# Nanobody mutations against a bacterial XRE family transcriptional regulator

The nanobody covered a largely helical surface of a bacterial XRE family transcriptional regulator, where nonpolar side chains lay beside an exposed loop glutamate. All structures and binding outcomes here were computed, and none was measured experimentally.

Target: MMDLIDIHLGRRLRRRRRILGLTQQQLAGACGVRFQQIQKYECAANRMSAARLWQLAEVLEVPVSYFYEGLGQDSNADKEPEPPEPYQGKETKDLIQAFYSLSERPRQRLLDLAKSLNETDSDVVGHAFP

Starting nanobody: EVQLVESGGGLVQAGGSLRLSCAASGFTFSKLVPYWYRQAPGKEREWVAAILPRGTAFYADSVKGRFTISRDNSKNTVYLQMNSLKPEDTAVYYCNVIEIRGGIITASYWGQGTQVTVSS

The predicted pose of the binder on its target:
Amino acid sequence: MMDLIDIHLGRRLRRRRRILGLTQQQLAGACGVRFQQIQKYECAANRMSAARLWQLAEVLEVPVSYFYEGLGQDSNADKEPEPPEPYQGKETKDLIQAFYSLSERPRQRLLDLAKSLNETDSDVVGHAFP
Amino acid sequence: EVQLVESGGGLVQAGGSLRLSCAASGFTFSKLVPYWYRQAPGKEREWVAAILPRGTAFYADSVKGRFTISRDNSKNTVYLQMNSLKPEDTAVYYCNVIEIRGGIITASYWGQGTQVTVSS
């Protein structure tokens, strides 16, 4: 069972990074670590030590308390949708935004339509969205 | 009106240095996040560096250790100090500034660019 606190801290890290428009690799470079370590913190596969949290807070220009905001509130995860990953083109942004404005069933139907338009099945892996 | 003007480009020998400037007008600079991008002929525009409001800087791997981004909020200006220049650094360099409101990017502004040419 993953620690709910570690999950929360990872989500707060990812939120701040995305708001600033940083990739995991860019953040990792500022911290002197490989991007896989940032990735593992964000998905709670690795725990952040107190020293690491301090370093991340300094690098991202937030107080350490930022990472703990909303901890213990039932509606925290429901109230704040995650910012998208940094992104370069308008078409992709518009597509992602429109897709997630739909409820779950219409989203699945849109995925099914896209797959049916590709008769070679080359897009088999495209339904692994979070 | 929001305007960004880059300057400081030019021709320089490999191993040399240049300092680029991006002067901003028409907005409150101190809370904005400026970026440097570059575009070589025939290539896509690529990210180079960014600096946060309190001075924390981020760099692309290709320039780390050679380039330094800095900001002077009193002059609404961001700088890119480029040392140990290589011919592959030849590009048009663009200043980009983003606004973040309510946790989202609400605007992105670009300068006209300044040419940097590094001869071997």

Numbering is sequential along each chain, without an antibody scheme. Initially, the binder's CDR2 loop met target Leu20, Leu22, Leu27, Ala30 and Val59 through Glu61, while CDR3 reached target Ile19. Every mutation was made in the binder, and each mutant was compared with its parent, the best design up to then.

## Lys31Arg

Lys31, in CDR1, had no stable target contact. The Lys31Arg mutant was predicted to bind better and became the parent. Arg31 made no lasting contact either, but the pose shifted: binder Tyr35 packed against target Leu20, and the binder's Gly103 backbone hydrogen-bonded to target Arg15. The benefit was probably indirect.

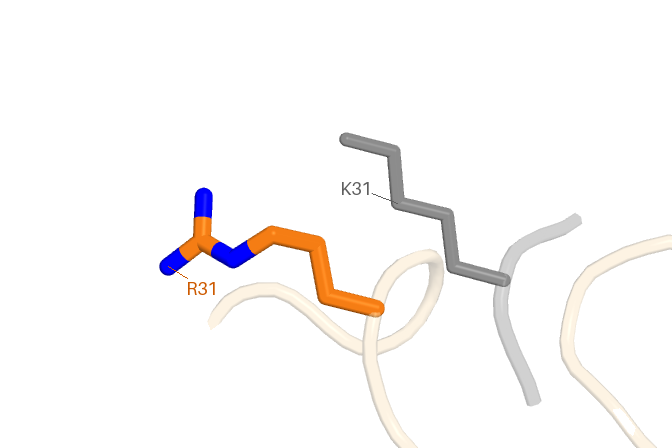
Lys31Arg, with no target residue near enough to draw; close-ups show old side chains in gray, new ones in orange and target residues in blue. Dashes in these pictures mark polar contacts in a single prediction; the text counts only contacts that most of the models share.

## Leu52Met and Gly55Leu

In CDR2, Leu52 lay against target Leu20, Leu60 and Glu61, and the Gly55 backbone hydrogen-bonded to that glutamate. With both mutations, the modelled complex appeared far less stable than the parent's. No reliable pose emerged. Leucine may have strained a turn suited to glycine, but neither mutation was tested alone.

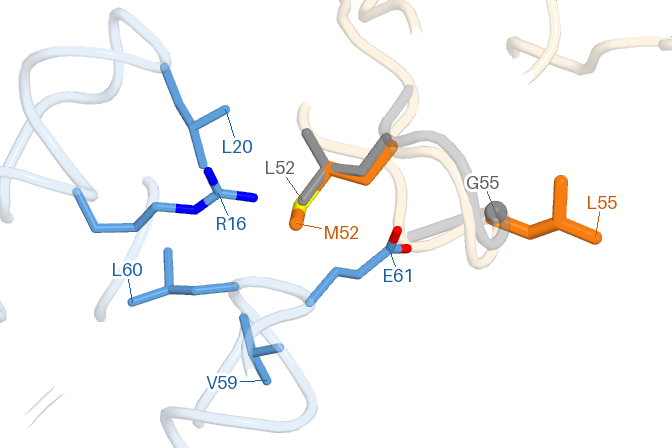
Leu52Met and Gly55Leu laid onto the parent's pose, near target Leu20, Leu60 and Glu61.

## Phe58Thr and Ile100Val

Phe58 in CDR2 covered target Leu22, Ala30 and Val59, while Ile100 in CDR3 touched target Ile19. Put simply, the pair made predicted binding far weaker. The binder could not be placed with confidence. Both side chains shrank, plausibly leaving nonpolar surface uncovered.

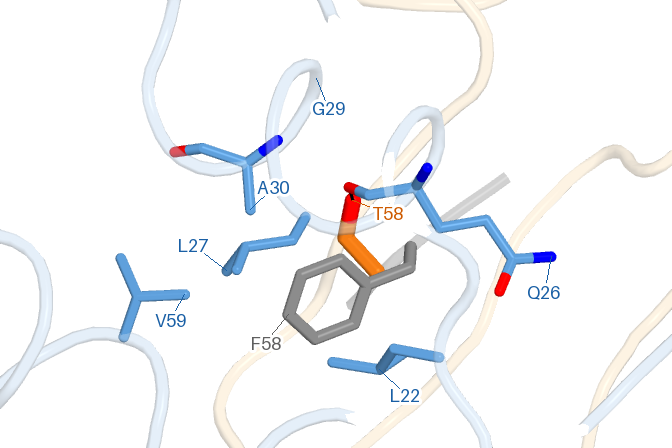
Phe58Thr beside target Leu22, Leu27, Ala30 and Val59.

## Ile105Leu

Ile105, in CDR3, rested on target Ile19. This mutant was predicted to bind worse. Leu105 only grazed that residue, and the shifted pose lost the bond from binder Gly103 to target Arg15. Since the side chains are isomers, shape probably mattered here.

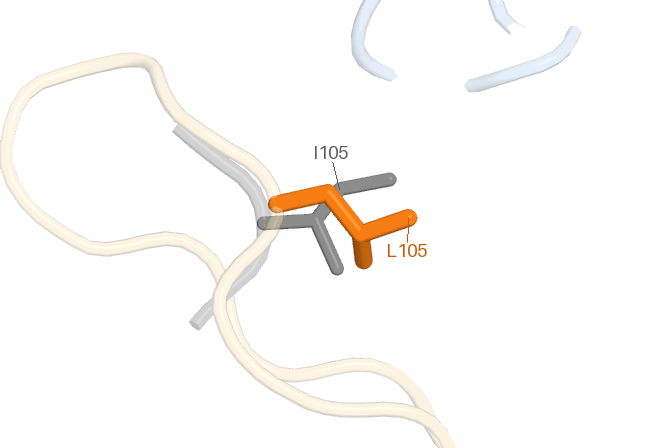
Ile105Leu, with the parent laid onto the new pose and no target residue in range.

## Phe58Leu and Ile105Tyr

Phe58 contacted target Leu22, Ala30 and Val59, and Ile105 contacted target Ile19. Carrying both mutations, the modelled complex appeared less stable. Leu58 no longer reached target Val59, and Tyr105 moved to target Ile96. Binder Tyr37 bonded to target Gln88 and Lys93, but these additions apparently did not repay the packing lost on the original patch.

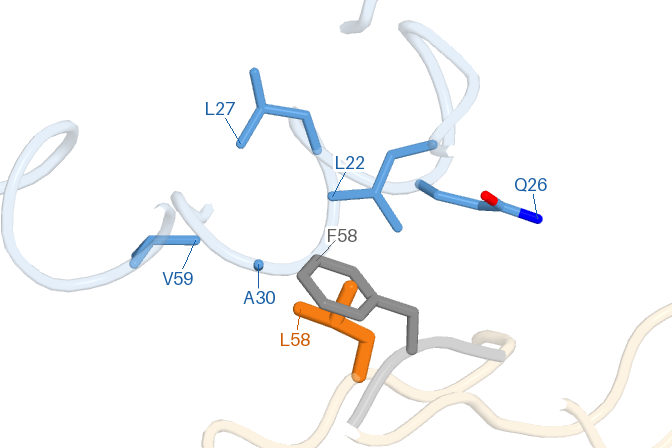
Phe58Leu beside target Leu22, Ala30 and Val59.

## Leu52Phe and Gly103Ser

Leu52 sat against target Leu20, Leu60 and Glu61, and the Gly103 backbone bonded to target Arg15. Together, the mutations loosened the predicted grip. Ser103 kept that bond and added packing, but Phe52 exchanged target Leu60 for Leu22, and binder Thr56 left target Val59. The larger ring may have displaced CDR2.

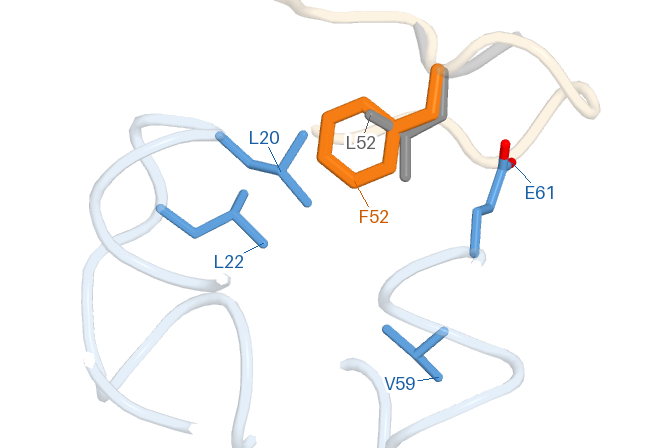
Leu52Phe near target Leu20, Leu22 and Glu61, with the parent laid onto the new pose.

## Leu52His and Arg54Tyr

Leu52 touched target Leu20, Leu60 and Glu61, while Arg54 packed against that glutamate and bonded to it through the backbone. This mutant was predicted to bind far worse. It had no dependable pose. A polar ring among leucines, or the loss of positive charge beside the glutamate, could have been responsible.

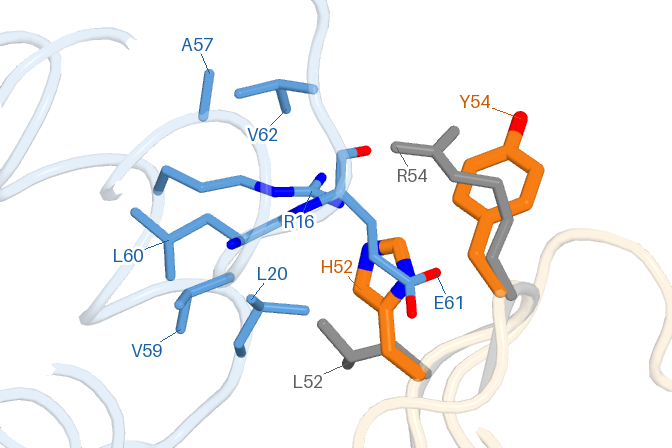
Leu52His and Arg54Tyr laid onto the parent's pose, near target Leu20, Leu60 and Glu61.

## Val33Leu and Ile104Asn

Val33 in CDR1 had no regular partner, and Ile104 in CDR3 brushed target Arg15. With these mutations, the computed complex appeared far less stable. Leu33 reached target Leu20, but Asn104 held no contact. The pose shifted, bringing binder Arg45 near target Lys90, where like charges may have repelled.

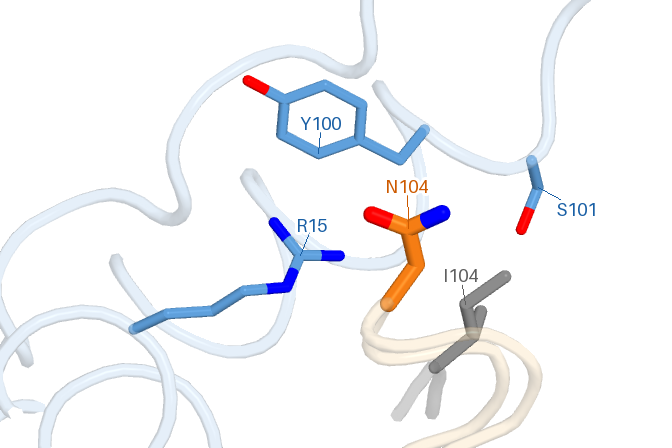
Ile104Asn with the target's Arg15, Tyr100 and Ser101.

## Ile98Arg and Thr106Val

In CDR3, Ile98 lightly touched target Ile19, and Thr106 had no steady partner. The pair left predicted binding about as tight as before, and was not kept. Neither new side chain engaged the target, and losing the bond from binder Gly103 to target Arg15 apparently cost little.

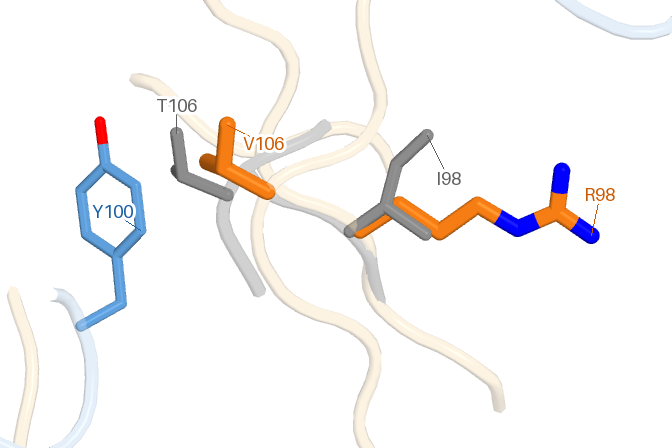
Ile98Arg and Thr106Val near the target's Tyr100, with the parent laid onto the new pose.

## Ile105Tyr

Ile105 packed against target Ile19 in the parent. The single mutant was predicted to bind far worse. Tyr105 merely skimmed target Pro84 through Tyr87, while binder Tyr35 lost its packing on target Leu20 and binder Gly103 its bond to target Arg15. The ring was probably too bulky for isoleucine's place, though the contacts did not explain why adding Phe58Leu had softened the loss.

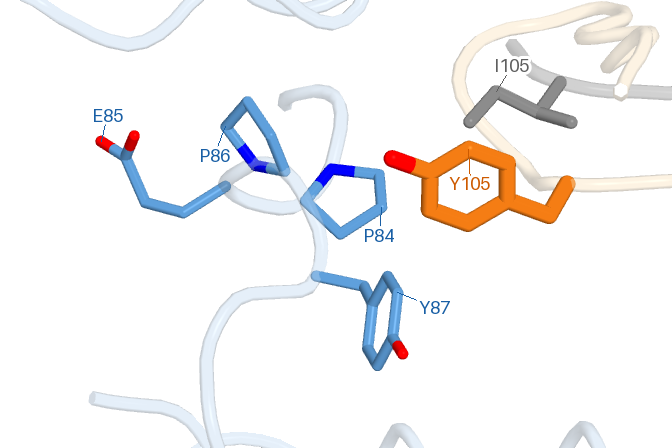
Ile105Tyr beside target Pro84 through Tyr87, with the parent laid onto the new pose.

## Ile98Arg and Gly103Glu

Ile98 grazed target Ile19, and Gly103 offered only its backbone to target Arg15. Carrying both mutations, the modelled complex appeared more stable, and this mutant became the parent. Glu103 formed salt bridges with target Arg12 and Arg15 and a hydrogen bond with target Tyr66, despite lying near target Glu80. Arg98 only brushed target Gly21. Charge pairing was the likely gain, although Gly103Glu was never tested alone.

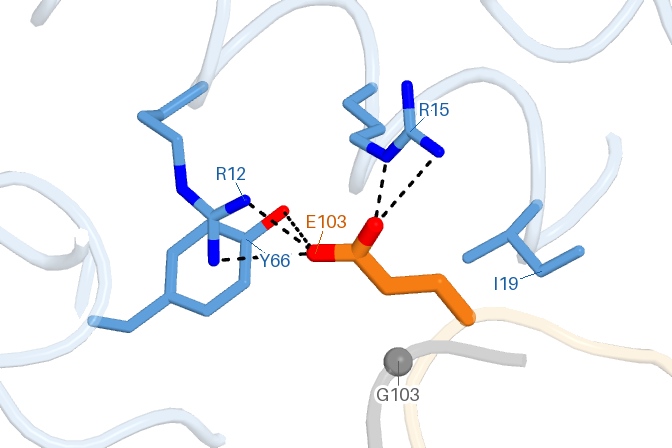
Gly103Glu with target Arg12, Arg15, Ile19 and Tyr66.

## Tyr35Gln and Asn96Tyr

Tyr35 in CDR1 hydrogen-bonded to the backbone of target Leu20, while Asn96 in CDR3 had no lasting contact. These mutations tightened predicted binding, and both were carried forward. Gln35 scarcely touched target Leu20 and Gly21, and Tyr96 found no partner. However, binder Arg98 now bonded to the backbone of target Arg18 and Ile19. That may have outweighed the bonds lost from binder Asp61 and Lys64 to target Gln25 and Gly29, respectively.

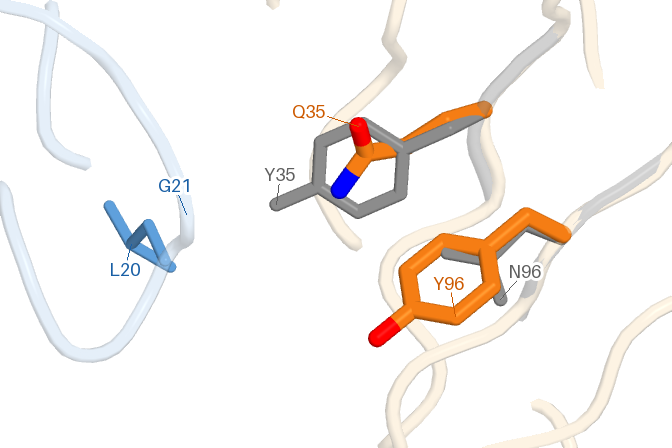
Tyr35Gln and Asn96Tyr near target Leu20 and Gly21, with the parent laid onto the new pose.

## Tyr109Trp

Tyr109, at the end of CDR3, made no consistent target contact. The mutant was predicted to bind worse. Trp109 made none either, and the shifted pose added some packing elsewhere, so the contacts did not explain the decline.

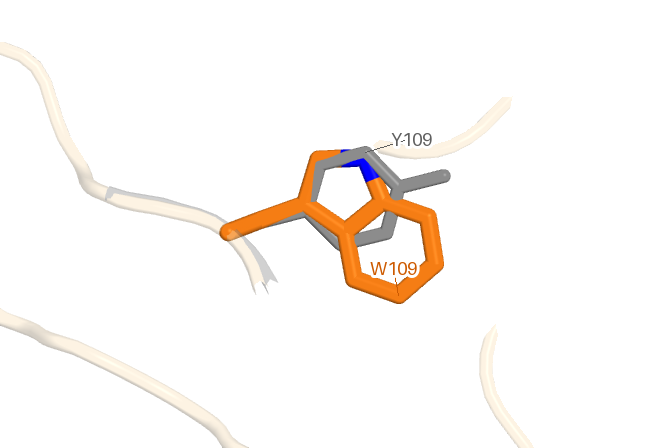
Tyr109Trp, with the parent laid onto the new pose and no target residue in range.

## Gln35Glu

Gln35 lay at the edge of target Leu20 and Gly21. With glutamate there, the modelled complex appeared far less stable. Glu35 made no steady contact, binder Arg98 lost its bond to target Arg18, and binder Ile105 left target Ile19. Negative charge may have been poorly accommodated so near nonpolar surface and backbone carbonyls.

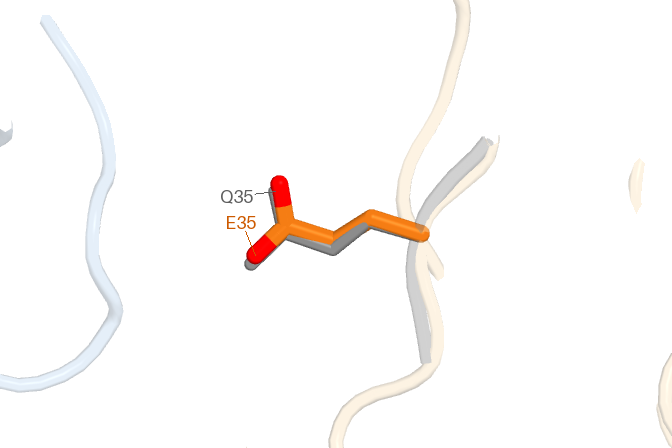
Gln35Glu, with the parent laid onto the new pose and no target residue in range.

## Arg101Ser and Ser108Asp

Neither CDR3 residue had a stable target partner. Changing both made the predicted grip far weaker. The replacements also lacked partners, but binder Leu52, Gly55 and Thr56 lost contacts with target Leu20, Glu61 and Val59, respectively. Altered CDR3 shape or charge may have tilted the binder.

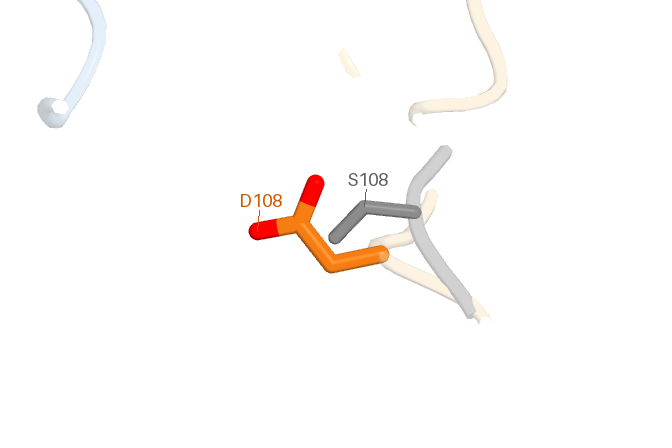
Ser108Asp, with the parent laid onto the new pose and no target residue in range.

## Phe58Tyr and Arg98Leu

Phe58 covered target Leu22, Leu27, Ala30 and Val59, and Arg98 bonded to the backbone of target Arg18 and Ile19. This mutant was predicted to bind far worse. Tyr58 kept the packing and added a bond to the target's Val59 backbone. Leu98 only skimmed target Ile19 through Gly21, and binder Glu103 lost target Tyr66. The missing arginine bonds seemed the likelier cause, but the pairing left this uncertain.

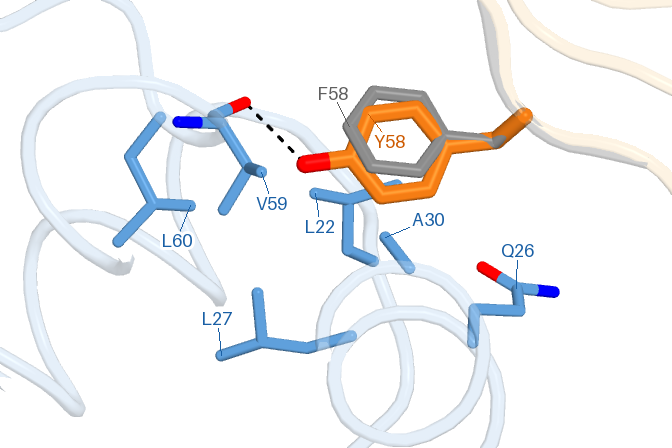
Phe58Tyr among target Leu22, Gln26, Leu27, Ala30 and Val59, with the parent laid onto the new pose.

## Pro34Leu

Pro34, in CDR1, had no persistent target contact. Carrying Pro34Leu, the modelled complex appeared about as stable as the parent's, and the parent was retained. The pose shifted, but Leu34 also stayed unengaged, consistent with little direct role.

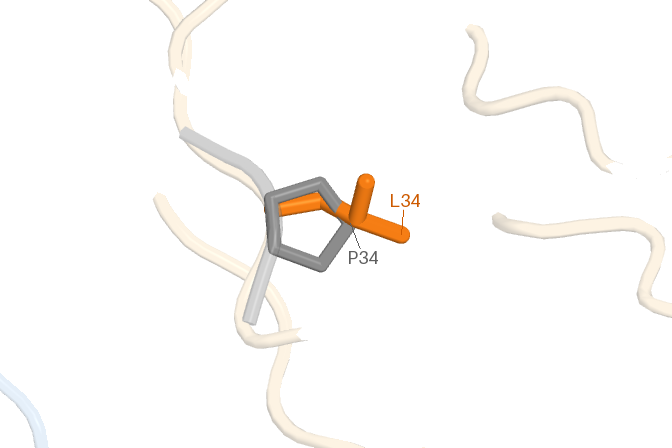
Pro34Leu, with the parent laid onto the new pose and no target residue in range.

## The final design and what the target favored

The best design carried Lys31Arg, Tyr35Gln, Asn96Tyr, Ile98Arg and Gly103Glu. It had a confidently modelled interface and was predicted to bind far better than the starting nanobody.

Final nanobody: EVQLVESGGGLVQAGGSLRLSCAASGFTFSRLVPQWYRQAPGKEREWVAAILPRGTAFYADSVKGRFTISRDNSKNTVYLQMNSLKPEDTAVYYCYVREIRGEIITASYWGQGTQVTVSS

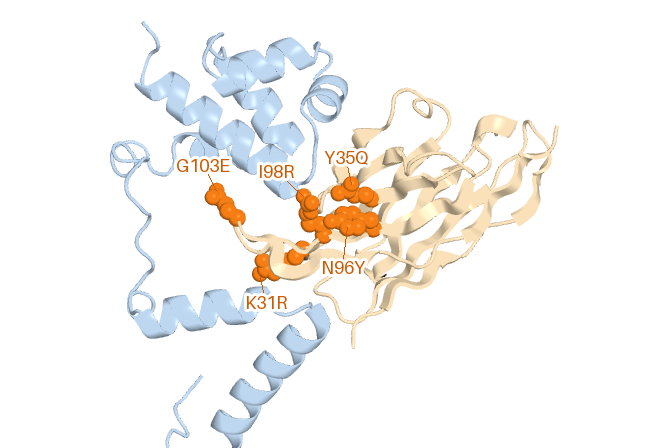
The final complex, with the target pale blue, the binder pale orange and the mutated side chains as orange spheres.

The predictions favored closely fitted nonpolar side chains at the center: binder Leu52 against target Leu20 and Leu60, Phe58 over target Leu22, Leu27, Ala30 and Val59, and Ile100 and Ile105 on target Ile19. Binder Arg54, Gly55 and Thr56 held target Glu61 with backbone hydrogen bonds, and framework Trp47 rested on target Gln26. In CDR3, the models favored an acid at binder position 103 for target Arg12, Arg15 and Tyr66, and a long hydrogen-bond donor at 98 for the target's Arg18 and Ile19 backbone.

Single mutations argued against leucine or tyrosine at binder position 105, glutamate at 35 and tryptophan at 109. Paired mutations suggested, less firmly, avoiding replacements at 52 and smaller side chains at 58. New contacts with the target's Pro84 to Gln97 stretch accompanied only weaker predicted binding, so the models favored keeping the binder seated on the helical patch.